# Designing a minibinder against the molybdopterin synthase catalytic subunit

The starting design was a 67-residue minibinder that laid several strands and a loop against the molybdopterin synthase catalytic subunit. Nothing was tested at the bench, so all structures and binding effects here are computed predictions.

Target: MSLEQVTKADQPATDDDAMLVRVQREDFSIDEELKRVRRRSKRIGGIAMFLGTARDRSKGKDVDGITFEHYEGMAQKKLREIRERAIKDFGVIEVLVLHRYGEITIGENIVLIIAAAEHRAEAFRACQWAIDELKQITPIWKLEHTPEGEVWVEEHP

Starting binder: MEFTATVDGKEYRADPQPRPGTDTYLALVVPPDKPPDSNDFKLGLARRDGDDFELLMVPASSTARRQ

This is the structural model for those sequences.
């Protein structure tokens, strides 16, 4: 089910779980995603978040824009694996993982990770681990548009 | 639709997926002794070559450039 097909709050809880891991073209609302995570449990006492945004410089060069491509299916699978492992290994309550693809304008959002736990320590650890793991194991490619030309930047092999 | 590609003298399995709006494919390049969903992969670009595929580049050894 595409994320665009989930339009109402009366969807089953399993459809809500599907919204916690997304690879999507559309921008996202940090407030709405925080609400989605917070309503998972009243036991949440600490939330850590990583928001990746498009910068106008990379490796000492100006960047005019970014395009992300992804290996469809496998990208979603790896993000879901990251969520599941973060919850299990750090004992956190919930993890949201969202990565955009397509053309992204400088200053726009790219990736959001929210880790929610009873206490702050595990939330921070899970969030940091998740973004590091995302960069290591996800088949998502970045093409940087610069005044001198376009360069494919491997996030991670 | 897998094909075999050689990268730096070693053979790999490559699994191509169409890139919409282009005549190229995004390929998952996996060591031959690893499962298809291995975390030990590289992404590359491929193109059809008759009934087979040709691996054009792998990120660590190639870049896309504006002409």

The binder's Asp15, Gln17, Leu26 and Leu28 gathered around target Tyr71. Its loop residues Asp37 and Asn39 met the target helix carrying Lys77 and Lys78, while its Phe41, Leu43 and Leu45 covered the target stretch from Ile137 to Trp141. Each step edited the baseline, the best design so far.

## The central strands and adjoining loop

Step 1, S38L+L43Q, ranked far lower than the starting design. The binder's Ser38 had only grazed target Lys78, but its Leu43 had rested on target Pro139, Ile140 and Trp141. The variant had no reliable pose, so neither edit could be singled out.

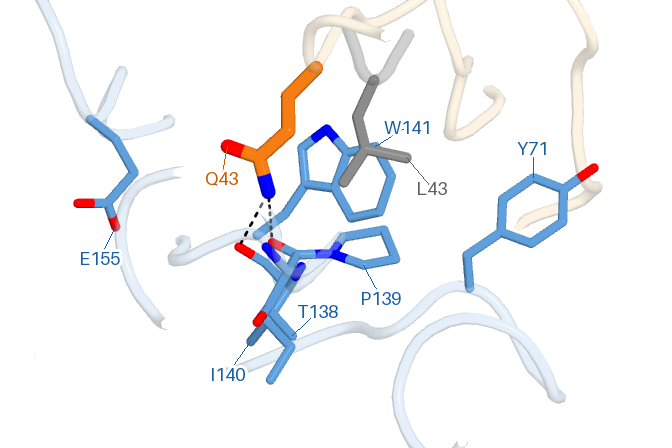
L43Q is shown near target Pro139, Ile140 and Trp141, with the old side chain gray, the new one orange and target residues blue. Only one of the repeated predictions is pictured each time, with dashes for its possible hydrogen bonds; some don't hold up in repeat predictions, and the text doesn't count them.

With L26W+F41I in step 2, the modelled interaction became much weaker. Binder Leu26 had fitted against target His70, Tyr71 and Trp141, and binder Phe41 against target Ile137, Thr138 and Pro139. Crowding by tryptophan or loss of the flat ring might have been responsible, but again no dependable pose emerged.

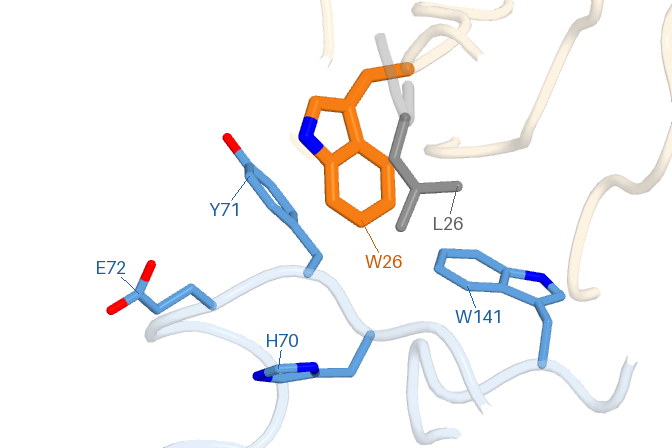
L26W is shown beside target His70, Tyr71 and Trp141.

## Around target Tyr71 and the amino terminus

Step 3 introduced D15F, which ranked higher and became the baseline. On the binder's second strand, phenylalanine gave up aspartate's side-chain hydrogen bond to target Tyr71, kept the backbone one and packed on target Leu3. Binder Pro36 and Asp37 also gained contacts at the target's amino-terminal end, suggesting that the ring helped engage this nonpolar patch.

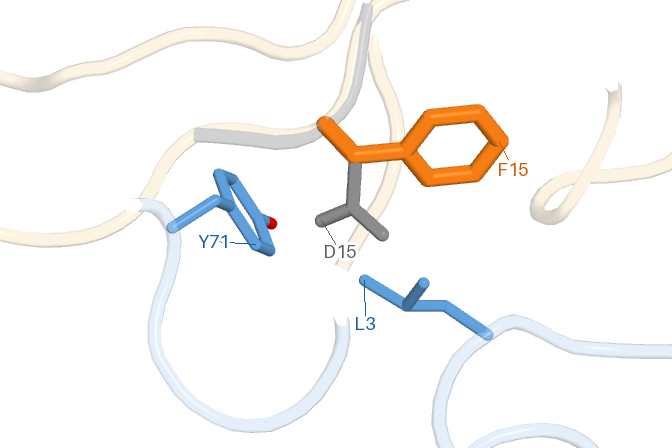
D15F is shown with target Leu3 and Tyr71, the old binder overlaid on the new pose.

P16D, in step 4, weakened the modelled interaction. Binder Pro16 had scarcely reached target Tyr71. Aspartate formed a backbone hydrogen bond to it, but neighboring Phe15 lost its own, so the bond was in effect only relocated. Losing proline's rigidity may have been the cost.

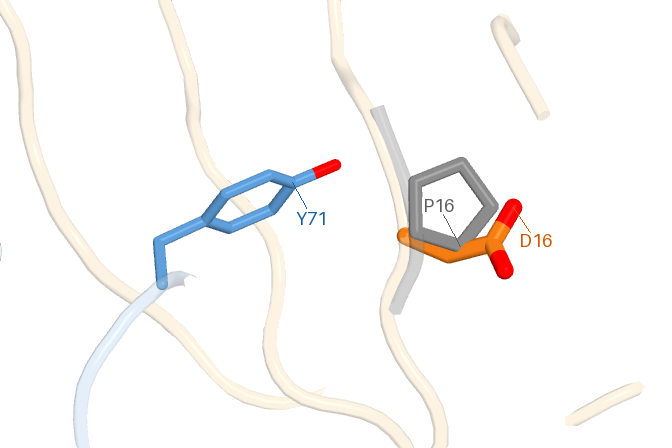
P16D is shown next to target Tyr71.

Step 5 combined R19V+P36A and ranked far lower. Binder Arg19 had formed a salt bridge with target Glu69 and leaned on target Trp152, whereas valine merely packed on Glu69. Binder Pro36 had covered target Met1, Ser2 and Leu3, but alanine only brushed target Met74. Either loop edit could have caused the drop.

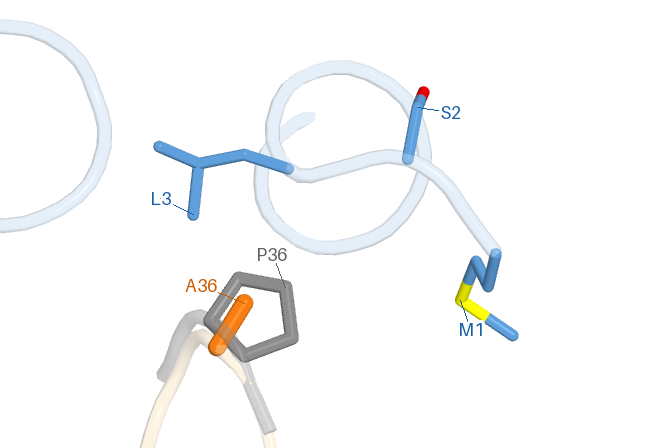
P36A is shown with target Met1, Ser2 and Leu3.

## The flanking loops and the strands between them

The modelled interaction got weaker with N39Y+S62Q in step 6. In the binder's loop, Tyr39 traded asparagine's hydrogen bond to target Lys78 for bonds to target Glu81 and Arg85. Near the binder's tail, Gln62 touched target Glu154, where serine had touched His156. These contacts did not readily explain the decline.

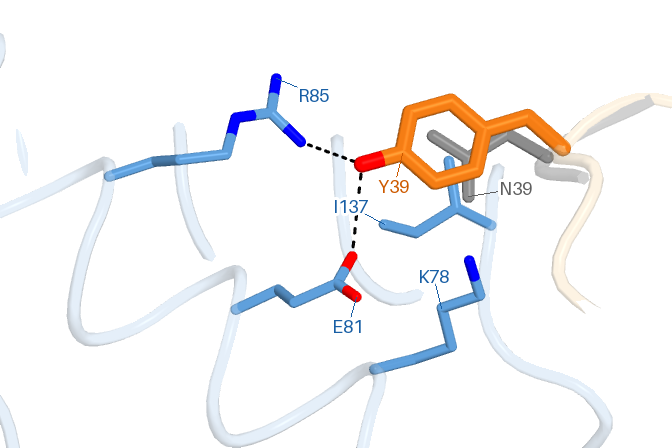
N39Y is shown among target Lys78, Glu81, Arg85 and Ile137.

In step 7, A27Y ranked far below the baseline. Alanine on the binder's third strand had barely reached target Tyr71, and tyrosine found no lasting partner. Binder Met57 replaced Pro59 against target Trp141, hinting that the bulky ring disturbed the binder's own packing.

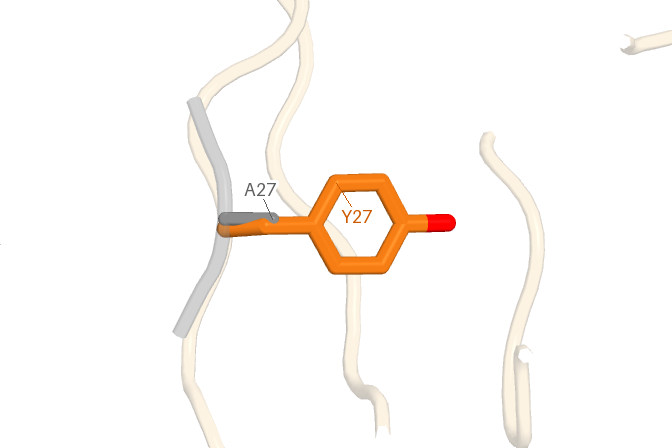
A27Y is shown with no target residue close enough to draw.

Step 8, Q17F+L45Y, left the modelled interaction much weaker. Binder Phe17 reached target Leu3 but could not keep glutamine's hydrogen bond to the backbone of target Glu72. Binder Tyr45 retained leucine's contact with target Trp152 but lost Trp141. The binder's Phe15 also lost its bond to target Tyr71, so the larger rings may have unsettled the strands.

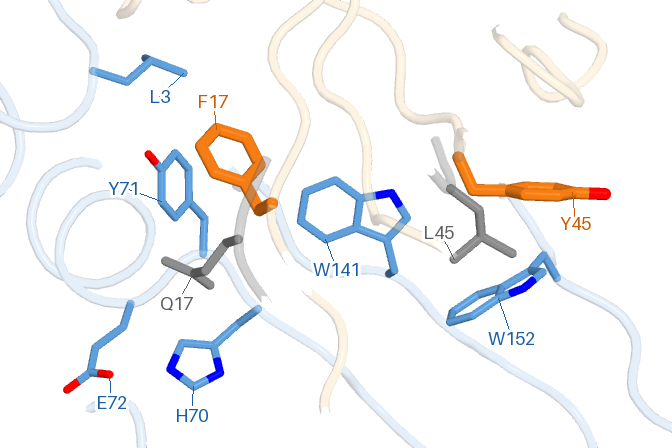
Q17F+L45Y is shown with target Leu3, Tyr71, Glu72, Trp141 and Trp152.

S62P, in step 9, left the ranking essentially unchanged and was not kept. Serine's contact with target His156 gave way to a glancing one with target Glu154, suggesting that this tail contact contributed little.

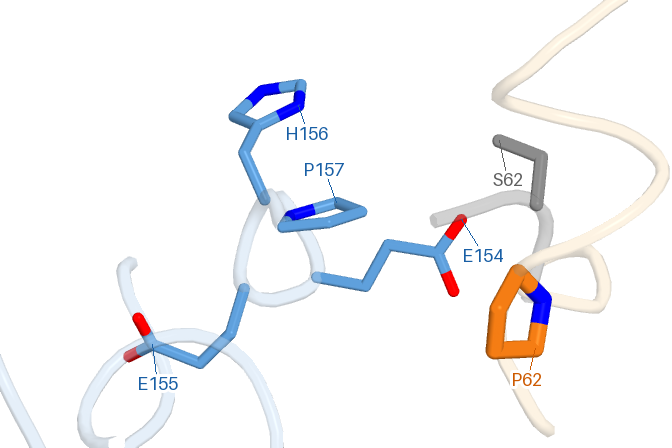
S62P is shown near target Glu154 and His156.

## Along target Ile137 to Trp141 and the nearby helix

Step 10 brought together F41Y+L43K+A60Y; the modelled interaction grew stronger, and all three edits were carried forward. Binder Tyr41 preserved ring packing on target Ile137 and Pro139 while adding hydrogen bonds to the backbone of Ile137 and Thr138. Binder Lys43 still lay against target Trp141, bonded to the backbone of Ile140 and formed a salt bridge with Glu155. Binder Tyr60 held no steady contact, where alanine had grazed target Glu154. Pairing polar tips with nonpolar bodies plausibly suited this partly exposed stretch, although no edit was isolated.

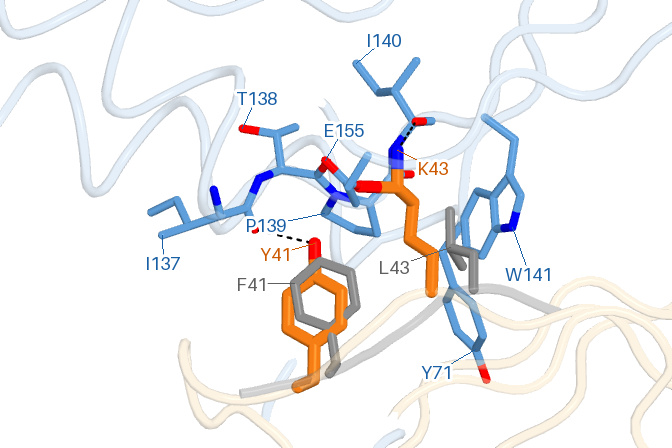
F41Y+L43K is shown along target Ile137 to Trp141, with target Glu155.

D37E ranked lower in step 11. Binder Asp37 had packed on target Val6, Met74 and Lys77 and formed a salt bridge with Lys77. Glutamate kept only the Met74 contact and the backbone hydrogen bond to target Lys78. The charge was the same, so the extra methylene probably misplaced the carboxylate.

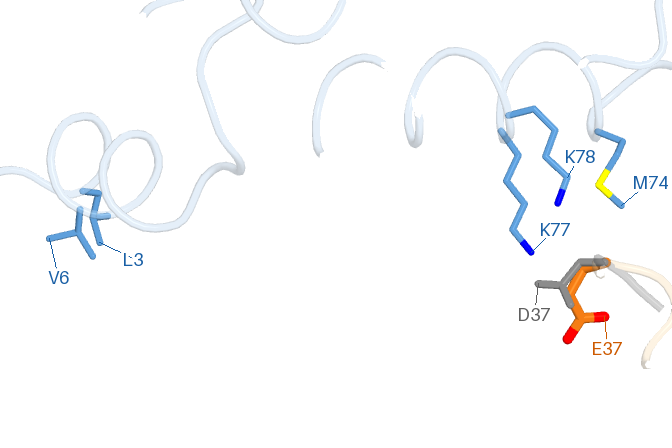
D37E is shown with target Val6, Met74, Lys77 and Lys78.

In step 12, S38N made the modelled interaction far weaker. Asparagine, like serine, hardly touched target Lys78, yet the pose shifted. Binder Asn39 lost a hydrogen bond to target Glu81, and binder Tyr41 lost its packing on target Ile137 and its bond to Thr138. Together with the leucine variant in step 1, this suggested that the loop needed a small residue here.

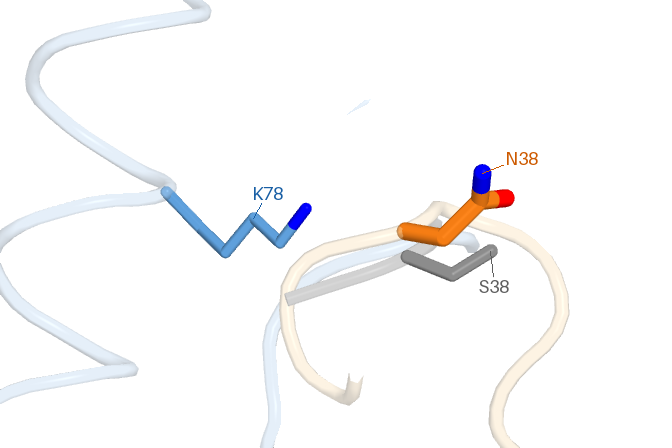
S38N is shown beside target Lys78.

## Between target Tyr71 and Trp152

Step 13, L45P, ranked much lower. Proline still touched target Trp152, as leucine had, but adjacent binder Gly44 lost its backbone hydrogen bond to target Trp141. Proline lacks an amide hydrogen and restricts the backbone, so it probably distorted the binder's fourth strand.

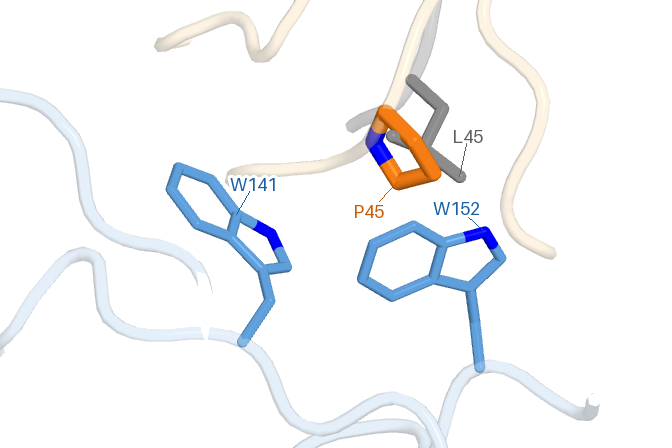
L45P is shown with target Trp141 and Trp152.

The pair F15T+Y41F gave a weaker modelled interaction in step 14. Binder Thr15 lost the packing on target Leu3 and only skimmed Tyr71. Binder Phe41 still packed well but, lacking the hydroxyl, made no hydrogen bonds to the target backbone. Both edits removed features gained earlier, and their shares could not be separated.

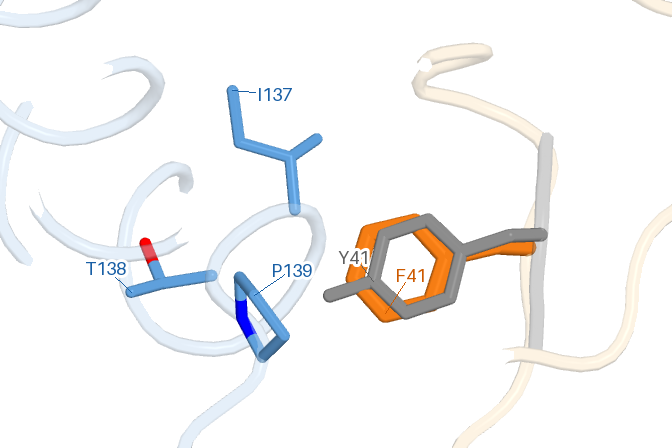
Y41F is shown against target Ile137, Thr138 and Pro139.

Q17K+N39L, in step 15, fell far down the ranking. Binder Lys17 stayed on target Tyr71 but lost glutamine's hydrogen bonds to the backbone of His70 and Glu72. Binder Leu39 gave up asparagine's bonds to target Lys78 and Glu81 and its packing on Ile137. Amides can both donate and accept hydrogen bonds, which may explain their fit at these sites.

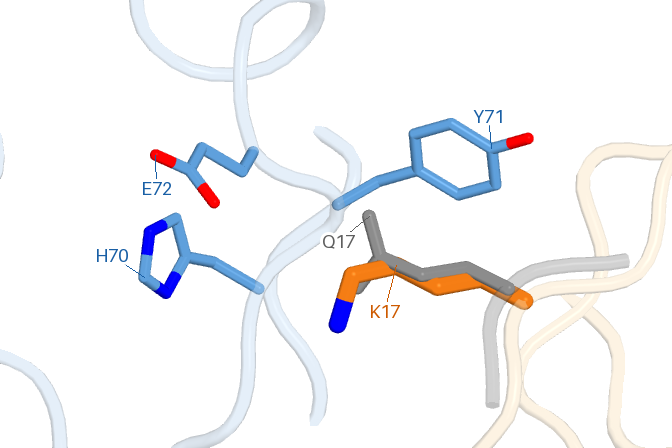
Q17K is shown with target His70, Tyr71 and Glu72.

With T24E+P59F in step 16, the design ranked higher and became the baseline. Neither old residue had held a steady contact in the previous baseline. Binder Glu24 only brushed target Trp152, whereas Phe59, on the fifth strand, spread across target Trp141, Trp152, Val153 and Glu154. That aromatic packing was the likelier source of the gain, though it was not tried alone. It came despite lost hydrogen bonds from binder Gln17 to target His70 and from binder Tyr41 to target Thr138.

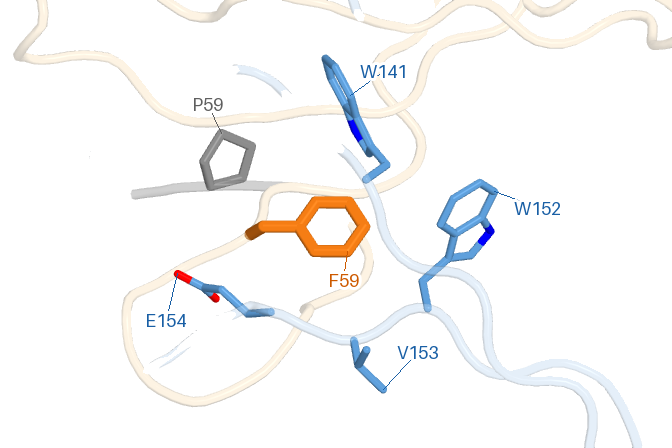
P59F is shown with target Trp141, Trp152, Val153 and Glu154, the old binder overlaid on the new pose.

## What this target wants from a binder

The best design carried D15F+T24E+F41Y+L43K+P59F+A60Y. It ranked far higher than the start, and its interface was predicted with confidence.

Final binder: MEFTATVDGKEYRAFPQPRPGTDEYLALVVPPDKPPDSNDYKKGLARRDGDDFELLMVFYSSTARRQ

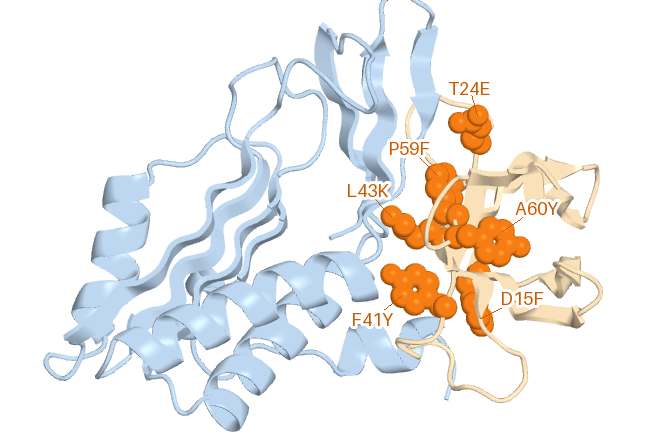
The final complex is shown with the target pale blue, the binder pale orange and side chains that differ from the start as orange spheres.

The predictions favored aromatic rings at binder position 15, against target Leu3, and position 59, against target Trp141 and Trp152. Between them, binder leucines 26, 28 and 45 supplied nonpolar packing. Along target Ile137 to Trp141, the preferred combination was binder Tyr41 and Lys43, which packed while hydrogen-bonding to the backbone.

The favored polar anchors were binder Gln17 for the backbone of target Glu72, Arg19 for target Glu69, the short acid Asp37 for target Lys77, and Asn39 for target Lys78 and Glu81. Binder Pro36 covered the target's amino terminus. Several of these preferences rested on combined edits and so remained tentative.

The predictions argued against extra bulk at binder positions 27 and 38, a longer acid at 37, aspartate at 16 and proline at 45. Even residues that hardly touched the target could matter, probably by holding their neighbors in place.